# Side-chain replacements in a nanobody against a bacterial 3D domain-containing protein

Target, a bacterial 3D domain-containing protein: MIAEHTVVATAYSSTPDQTDDTPFTTASGTTVRDGIVATNFLPFGTLIRIPKLFGDKIFVVEDRMNRRYKTRIDIWFPERELAKIFGIKKVSIEVVAMAPQN

Starting nanobody (VHH): QLQLVETGGGLVKPGGSLRLSCVVSGFSIPMLLIAWVRQAPGKELEWVSTIIAFAGKTYYEDSVRGRFTISTDNAKNTLYLQMSSLKPEDTAVYYCARSRSPKHHRPGDFEPWGQGTQVTVSS

In silico complex, binder last:
């Protein structure tokens, strides 16, 4: 564990009925998938865990969110209904590594 | 790609118990709305139970409430259905499936689903 933060977490999805311009492409230029998180305060490629909710699951920072949010994370879900059920929560996250930069 | 593989079916006597397993690959179970459904001979698909793993919320069809327990092992990415007090009416092929909604339990609301595992409750 490199660092620990207490943050507000929200959720988003990329369903067509949200009418986003590029709903499947992240700010880092990758395609959304299981394990993507958006935030403005960690570099792209940062690996995190959210132990209370997701145990040992590794998320990677590959997206940004509204720049007004300096210390939030936004978790990608494949289903909009599940993202809605997630809602808004205060969670502890663990920064565990940067992704390899080859 | 999301893949679901059910195991644990078999022949049991009335009043018996059985534990079904569904190994999930392609997505982590906490990122899914996931359910057990069943189809008895000559009948339409019937929703049995749903879990929202990160929220710790479980839902049951009325006829199985109190007899069946849905659970997950997130480290093994495996969904379970513990069945007890089994009745002949529980005889069916059981499937695990991703659900589109916790509120809508029609056959079209479940995709993908596994190959199924047969449960037979007979004297």
């Amino acid at each position: 564990m490199i660092a620990e933060h207490t943050v507000v977490a929200t959720a988003y999805s990329s369903t067509p009925d949200q009418t986003d311009d590029t709903p499947f492409t992240t700010a880092s230029g990758t395609t959304v998938r299981d394990g993507i998180v958006a935030t403005n305060f960690l570099p792209f490629g940062t690996l995190i865990r959210i132990p209370k909710l997701f145990g040992d699951k590794i998320f990677v920072v590959e997206d940004r969110m509204n720049r007004r949010y300096k210390t939030r994370i936004d978790i990608w879900f494949p289903e909009r209904e599940l993202a809605k059920i997630f809602g808004i929560k205060k969670v502890s996250i663990e920064v565990v590594a940067m992704a390899p930069q080859n | 790609q999301l893949q679901l593989v059910e195991t644990g079916g078999g022949l049991v006597k009335p009043g018996g118990s059985l534990r079904l397993s569904c190994v999930v690959s392609g997505f982590s179970i906490p990122m899914l709305l996931i359910a057990w459904v069943r189809q008895a001979p000559g009948k339409e698909l019937e929703w049995v139970s749903t879990i929202i793993a990160f929220a710790g919320k479980t839902y049951y069809e009325d006829s199985v409430r109190g007899r069946f327990t849905i659970s997950t092992d997130n480290a093994k990415n495996t969904l379970y259905l513990q069945m007890s007090s089994l009745k002949p009416e529980d005889t069916a092929v059981y499937y695990c499936a991703r659900s589109r909604s916790p509120k809508h339990h029609r056959p079209g609301d479940f995709e993908p689903w596994g190959q199924g595992t047969q449960v037979t409750v007979s004297s």

The site was a hydrophobic patch formed by target Phe54, Phe59, Phe77, Leu82, Ile85 and Phe86, bordered by the target's charged Asp34, Lys57 and Glu79. The nanobody approached it mainly through CDR1 and CDR2.

All structures and binding changes were computed, and none was measured at the bench. Each design was built on the best so far, called the template. Numbering is sequential along each chain rather than by an antibody scheme, and residues belong to the binder unless marked as the target's.

## Design 1

The replacements were Gly26→His + Leu32→Asp + Ile52→Phe + Phe54→Val. Gly26 and Leu32 had only grazed the target, Ile52 had rested on target Ile85, and Phe54 had nestled among target Phe54, Phe77, Leu82, Ile85 and Phe86. With these changes, the nanobody was predicted to bind far less avidly. No reliable complex emerged, perhaps because valine underfilled the patch and aspartate brought charge near it.

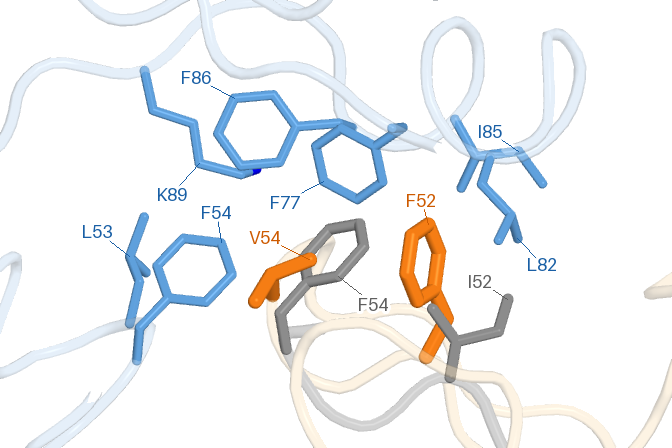
Phe54→Val and Ile52→Phe near target Phe77, Ile85 and Phe86, with old side chains gray, new ones orange and target residues blue. In every panel, a dashed line is a polar contact in that particular model; the text goes by what most predictions agree on, which may be fewer bonds.

## Design 2

Gly26→Glu + Ile52→Val + Phe54→Pro changed the same CDR2 pair and the CDR1 glycine beside target Asp34. Relative to the template, they greatly weakened the modelled association. The binder's placement was uncertain. Proline may have distorted CDR2, and glutamate may have repelled target Asp34.

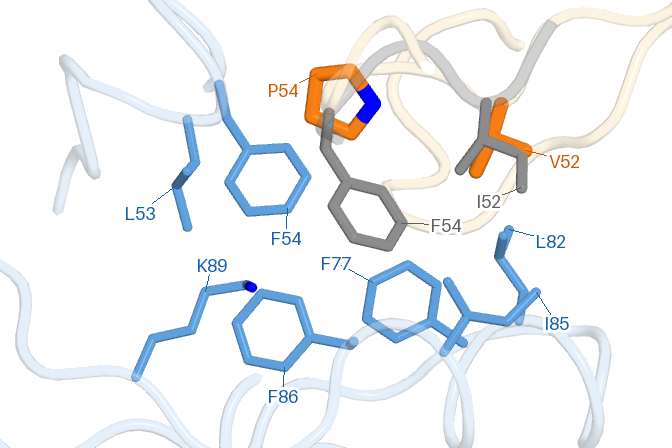
Phe54→Pro and Ile52→Val, overlaid on the template's pose, near target Phe77, Leu82 and Ile85.

## Design 3

Phe27→Tyr + Ile52→Tyr + Phe54→Gln + Arg100→Met spanned all three CDRs. Phe27 had contacted target Asp34, Trp76 and Pro78, while Arg100 had brushed target Glu79 and Glu81. Versus the template, this variant was computed to be much the weaker binder. Its contacts could not be assigned, but polar glutamine plausibly suited the hydrophobic patch poorly.

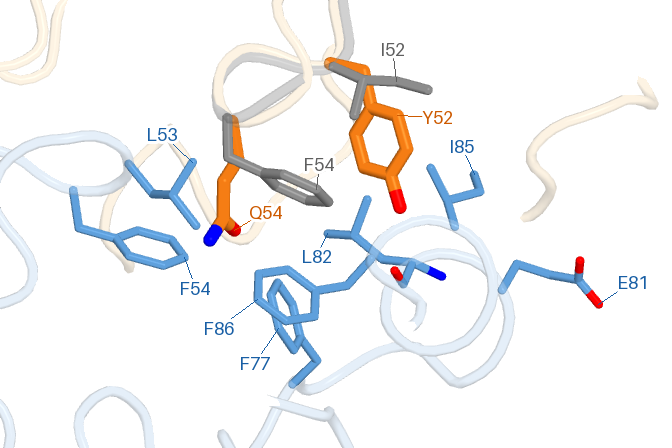
Phe54→Gln and Ile52→Tyr, overlaid on the template's pose, near target Phe54, Ile85 and Phe86.

## Design 4

Ser28→Lys + Arg98→His involved the polar rim. Ser28 had hydrogen-bonded to target Asp34 and Lys57, and Arg98 in CDR3 had formed a salt bridge with target Glu79. The prediction was that this binder may well bind less avidly. No dependable geometry resulted. Lysine could have repelled target Lys57, and the shorter, mostly neutral histidine probably could not maintain the bridge.

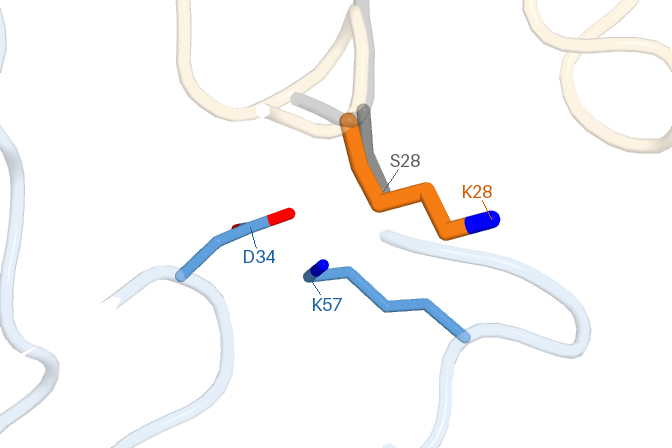
Ser28→Lys beside target Asp34 and Lys57.

## Design 5

Next came Pro30→Ser + Leu32→Tyr + Arg100→Ser. In CDR1, Pro30 had lain against target Phe54 and Leu32 had skimmed target Pro78 and Leu82. Together the replacements sharply weakened the predicted association. Without a trustworthy structure, contacts could not explain this, although removing Arg100's charge near target Glu79 and Glu81 may have mattered.

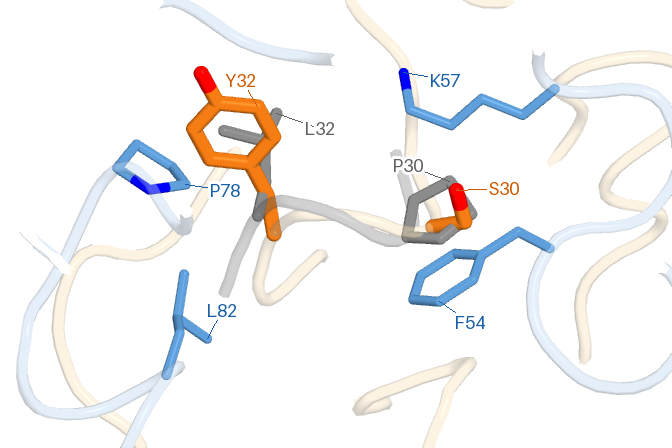
Pro30→Ser and Leu32→Tyr with target Phe54, Lys57, Pro78 and Leu82.

## Design 6

In Leu32→Tyr + Ala53→Gln + Ala55→Val + Gly108→Arg, the leucine had been a marginal contact, and the other three residues had lacked steady partners. Versus the template, this variant was predicted to be the stronger binder, and it became the new template.

Tyr32 packed against target Pro78 and Leu82. In CDR2, Gln53 hydrogen-bonded to the backbone of target Leu53, and Val55 met target Ile85. Arg108 in CDR3 found no steady partner. Framework Asn74 gained a hydrogen bond to the backbone of target Phe54, while Phe27 left target Asp34 and Pro78, and Ser28 lost its backbone bond to target Asp34. Fuller coverage of the patch by larger side chains probably outweighed those losses, though no replacement was tested alone.

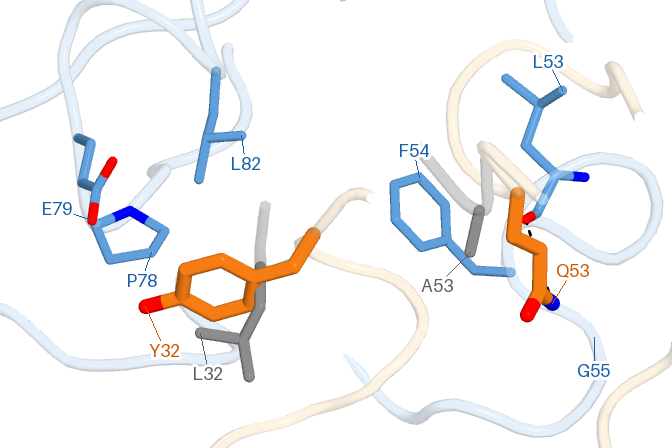
Leu32→Tyr and Ala53→Gln with target Leu53, Phe54, Pro78 and Leu82.

## Design 7

Ser28→Trp + Gln53→Asp replaced a serine now lightly touching target Asp34 and Lys57, and the glutamine bonded to target Leu53. With both, the binder was expected to bind far less avidly. Its position was unresolved. Tryptophan may have crowded the rim, and aspartate cannot donate a hydrogen bond to a backbone carbonyl.

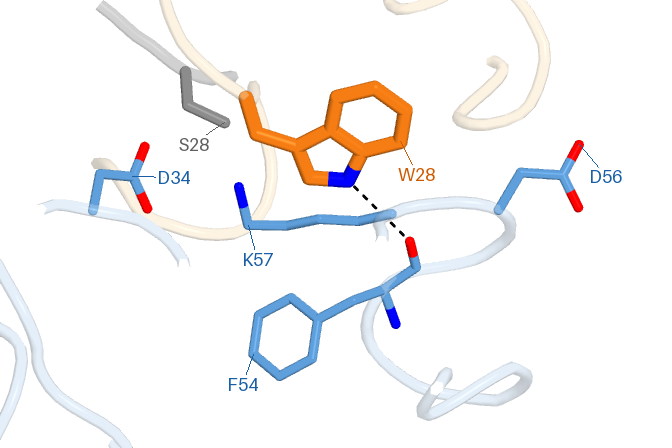
Ser28→Trp near target Asp34, Asp56 and Lys57.

## Design 8

This design carried Ser28→Asp + Tyr32→Gly + Ile52→Leu + Val55→Thr. Tyr32 had covered target Pro78 and Leu82, Val55 had leaned on target Ile85, and the other two had made glancing contacts. Relative to the template, the computed association was much weaker. No convincing arrangement was found. Losing the tyrosine ring and placing an acid beside target Asp34 were plausible causes.

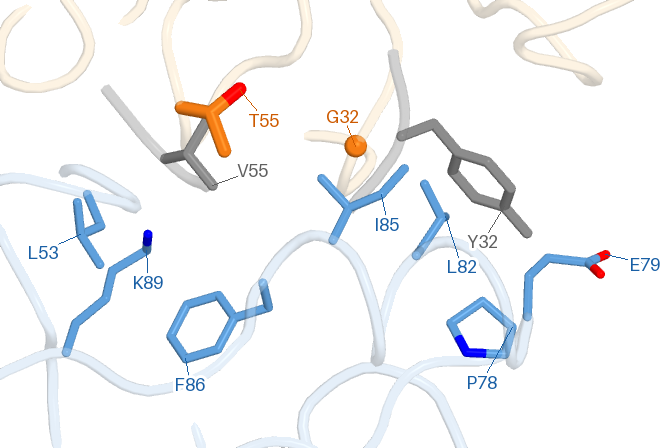
Val55→Thr and Tyr32→Gly with target Pro78, Leu82 and Ile85.

## Design 9

Pro30→Ser + Phe54→Met changed two residues that had touched target Phe54, the second from the middle of the patch. This variant was modelled as the stronger binder, and both replacements were carried forward.

Ser30 retained the contact with target Phe54 and added packing and a hydrogen bond to target Lys57. Met54 kept the ring's hydrophobic partners and gained a backbone hydrogen bond to target Lys89, while Gln53 settled against target Phe54. Flexible methionine may have let CDR2 seat better as serine engaged the rim. With Ser30 and Tyr32 now both accepted, Design 5 probably reflected Arg100→Ser or its different background.

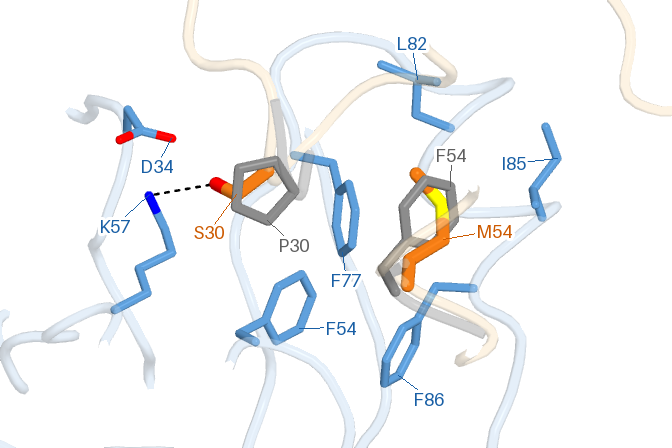
Phe54→Met and Pro30→Ser with target Phe54, Lys57, Phe77 and Phe86.

## Design 10

The replacements were Ser28→Asn + Met31→Val + Tyr32→Met + Met54→Ala. Ser28 had hydrogen-bonded to target Asp34 in this template, and Met31 had reached target Phe54, Lys57, Phe77 and Pro78, sharing the patch with Tyr32 and Met54. With these changes, predicted binding was far less avid. The complex was poorly defined, and shortening both methionines likely left hydrophobic space unfilled.

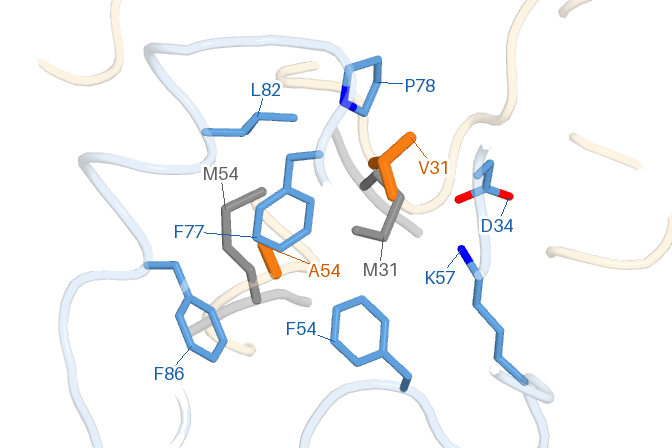
Met31→Val and Met54→Ala with target Phe54, Phe77, Pro78 and Phe86.

## Design 11

Leu33→Asp + Gly56→Asn altered a CDR1 leucine resting on target Ile85 and a CDR2 glycine grazing target Leu53. Relative to the template, the pair greatly weakened the modelled association. New contacts were uncertain, but burying a carboxylate against the target's hydrophobic helix would probably be costly.

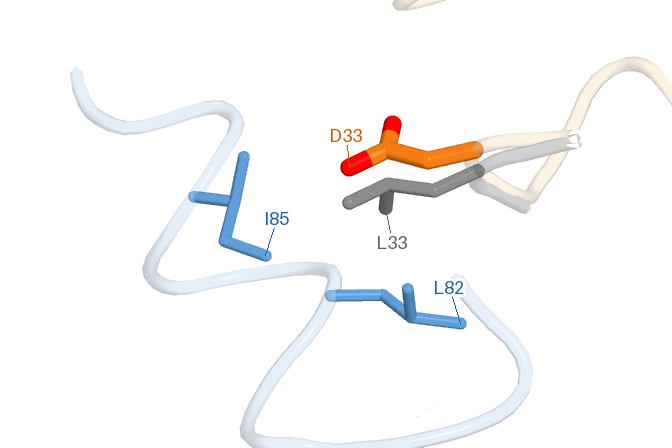
Leu33→Asp, overlaid on the template's pose, beside target Leu82 and Ile85.

## Design 12

Gln53→Gly + Met54→Phe changed the glutamine lying against target Phe54 and restored the original ring to the patch. Versus the template, this variant was predicted to be much the weaker binder.

Gly53 made no steady contact, and Phe54 kept the hydrophobic partners without the bond to target Lys89. Leu33 gained target Leu82, but Ser30 lost target Lys57 and Val55 lost target Ile85, suggesting that both loops had shifted.

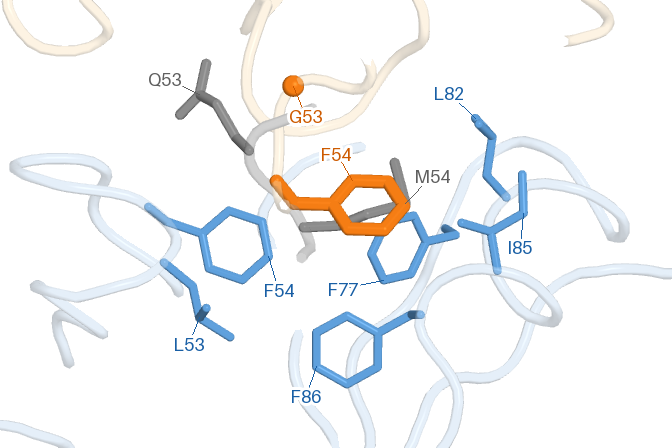
Met54→Phe and Gln53→Gly with target Leu53, Phe54, Phe77 and Ile85.

## Design 13

Ser28→Asp + Ser30→Asn + Tyr32→Val changed the serines bonded to target Asp34 and Lys57, and the ring over target Pro78 and Leu82. With this CDR1, the binder was expected to bind far less avidly. It had no well-supported placement. Repulsion from target Asp34 and valine's short reach were possible reasons.

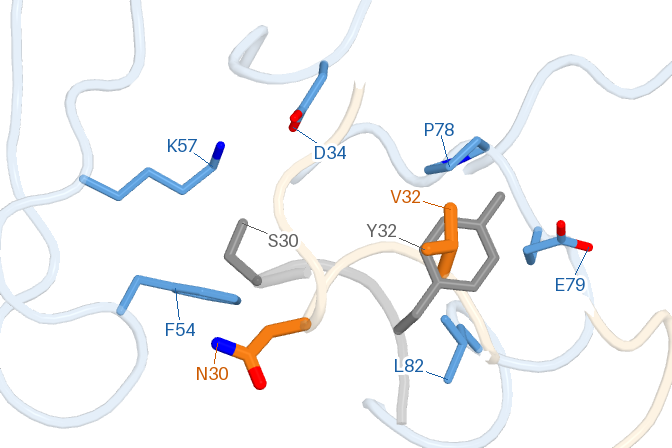
Ser30→Asn and Tyr32→Val with target Lys57, Pro78 and Leu82.

## Design 14

In Ser30→Gly + Met54→Phe + Pro107→Ile + Glu111→Asp, the first two residues had bonded to target Lys57 and Lys89, while the CDR3 pair had lacked steady contacts. The set weakened the computed association relative to the template.

Both hydrogen bonds disappeared, and Gly30 only brushed target Phe54. Met31 lost target Pro78, Gln53 lost target Phe54, and the CDR3 pair stayed unengaged. Binder Phe54 still covered the patch, so the cost probably lay in the surrounding contacts.

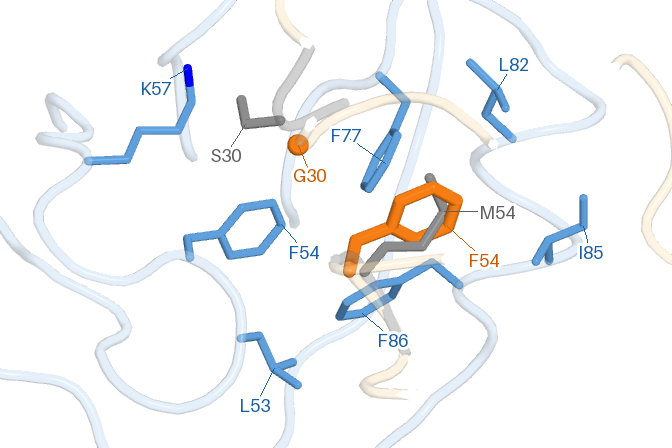
Met54→Phe and Ser30→Gly with target Phe54, Lys57, Phe77 and Leu82.

## Design 15

Ile29→Leu + Ser30→Gly + Gln53→Gly + Met54→Phe changed one residue without a steady partner and three that had touched target Phe54. This variant was modelled as a far weaker binder than the template. Its orientation was unreliable. The two glycines may have loosened the loops as well as removing contacts.

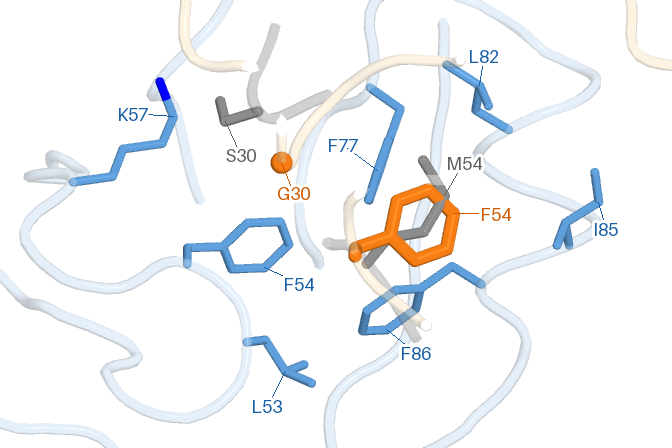
Met54→Phe and Ser30→Gly near target Phe54, Lys57, Ile85 and Phe86.

## Design 16

The replacements were Ser28→Gly + Leu33→Ile + Ile52→Met. Ser28 had bonded to target Asp34, and Leu33 had packed against target Ile85, which Ile52 scarcely reached. With these changes, the nanobody was predicted to bind more avidly, and all three were kept.

Ile33 moved onto target Leu82, Met52 engaged target Ile85, and Met31 gained target Phe59. Gly28 gave up the hydrogen bond, and Met54 lost target Phe54 and Leu82. Branched isoleucine and longer methionine may have shared the helix surface better, though their contributions were not separated.

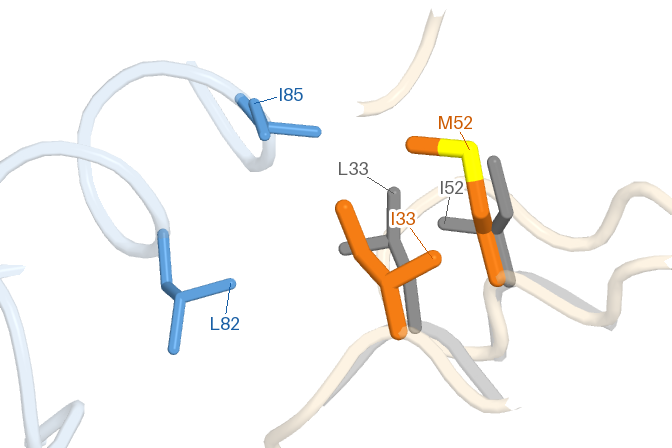
Leu33→Ile and Ile52→Met beside target Leu82 and Ile85.

## What the target wants

Design 16 was the best overall, with a confidently modelled interface and far stronger predicted binding than the start. It combined the replacements from Designs 6, 9 and 16.

Final sequence: QLQLVETGGGLVKPGGSLRLSCVVSGFGISMYIIAWVRQAPGKELEWVSTIMQMVGKTYYEDSVRGRFTISTDNAKNTLYLQMSSLKPEDTAVYYCARSRSPKHHRPRDFEPWGQGTQVTVSS

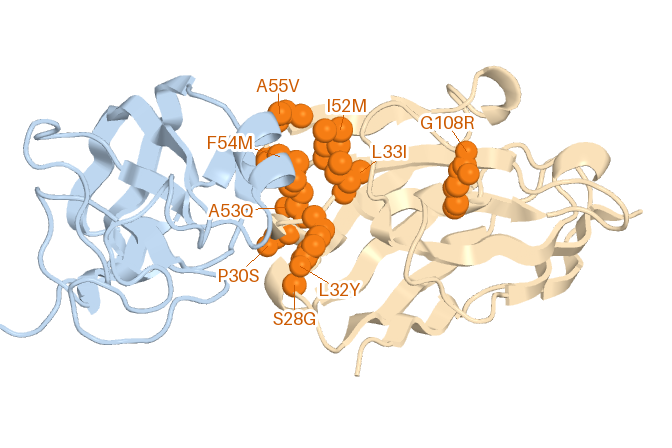
The final complex, with the target pale blue, the binder pale orange and side chains that differ from the start as orange spheres.

The predictions favored broad hydrophobic coverage by CDR1 and CDR2. Flexible methionines at binder positions 31 and 54 suited the target's phenylalanines, and aromatic Tyr32 covered target Pro78, Glu79 and Leu82. Nonpolar Ile33 met target Leu82, while Met52, Val55 and CDR3 Pro102 surrounded target Ile85.

Around this core, they favored a small hydrogen-bonding residue at 30 for target Lys57, glutamine at 53 against target Phe54, and Asn74 for that residue's backbone. They disfavored designs with short or polar side chains at 54, reduced bulk at 31 or 32, glycine at 30 or 53, aspartate at 32, 33 or 53, or bulk or charge at 28. Because replacements always came in groups, these individual preferences remain inferences.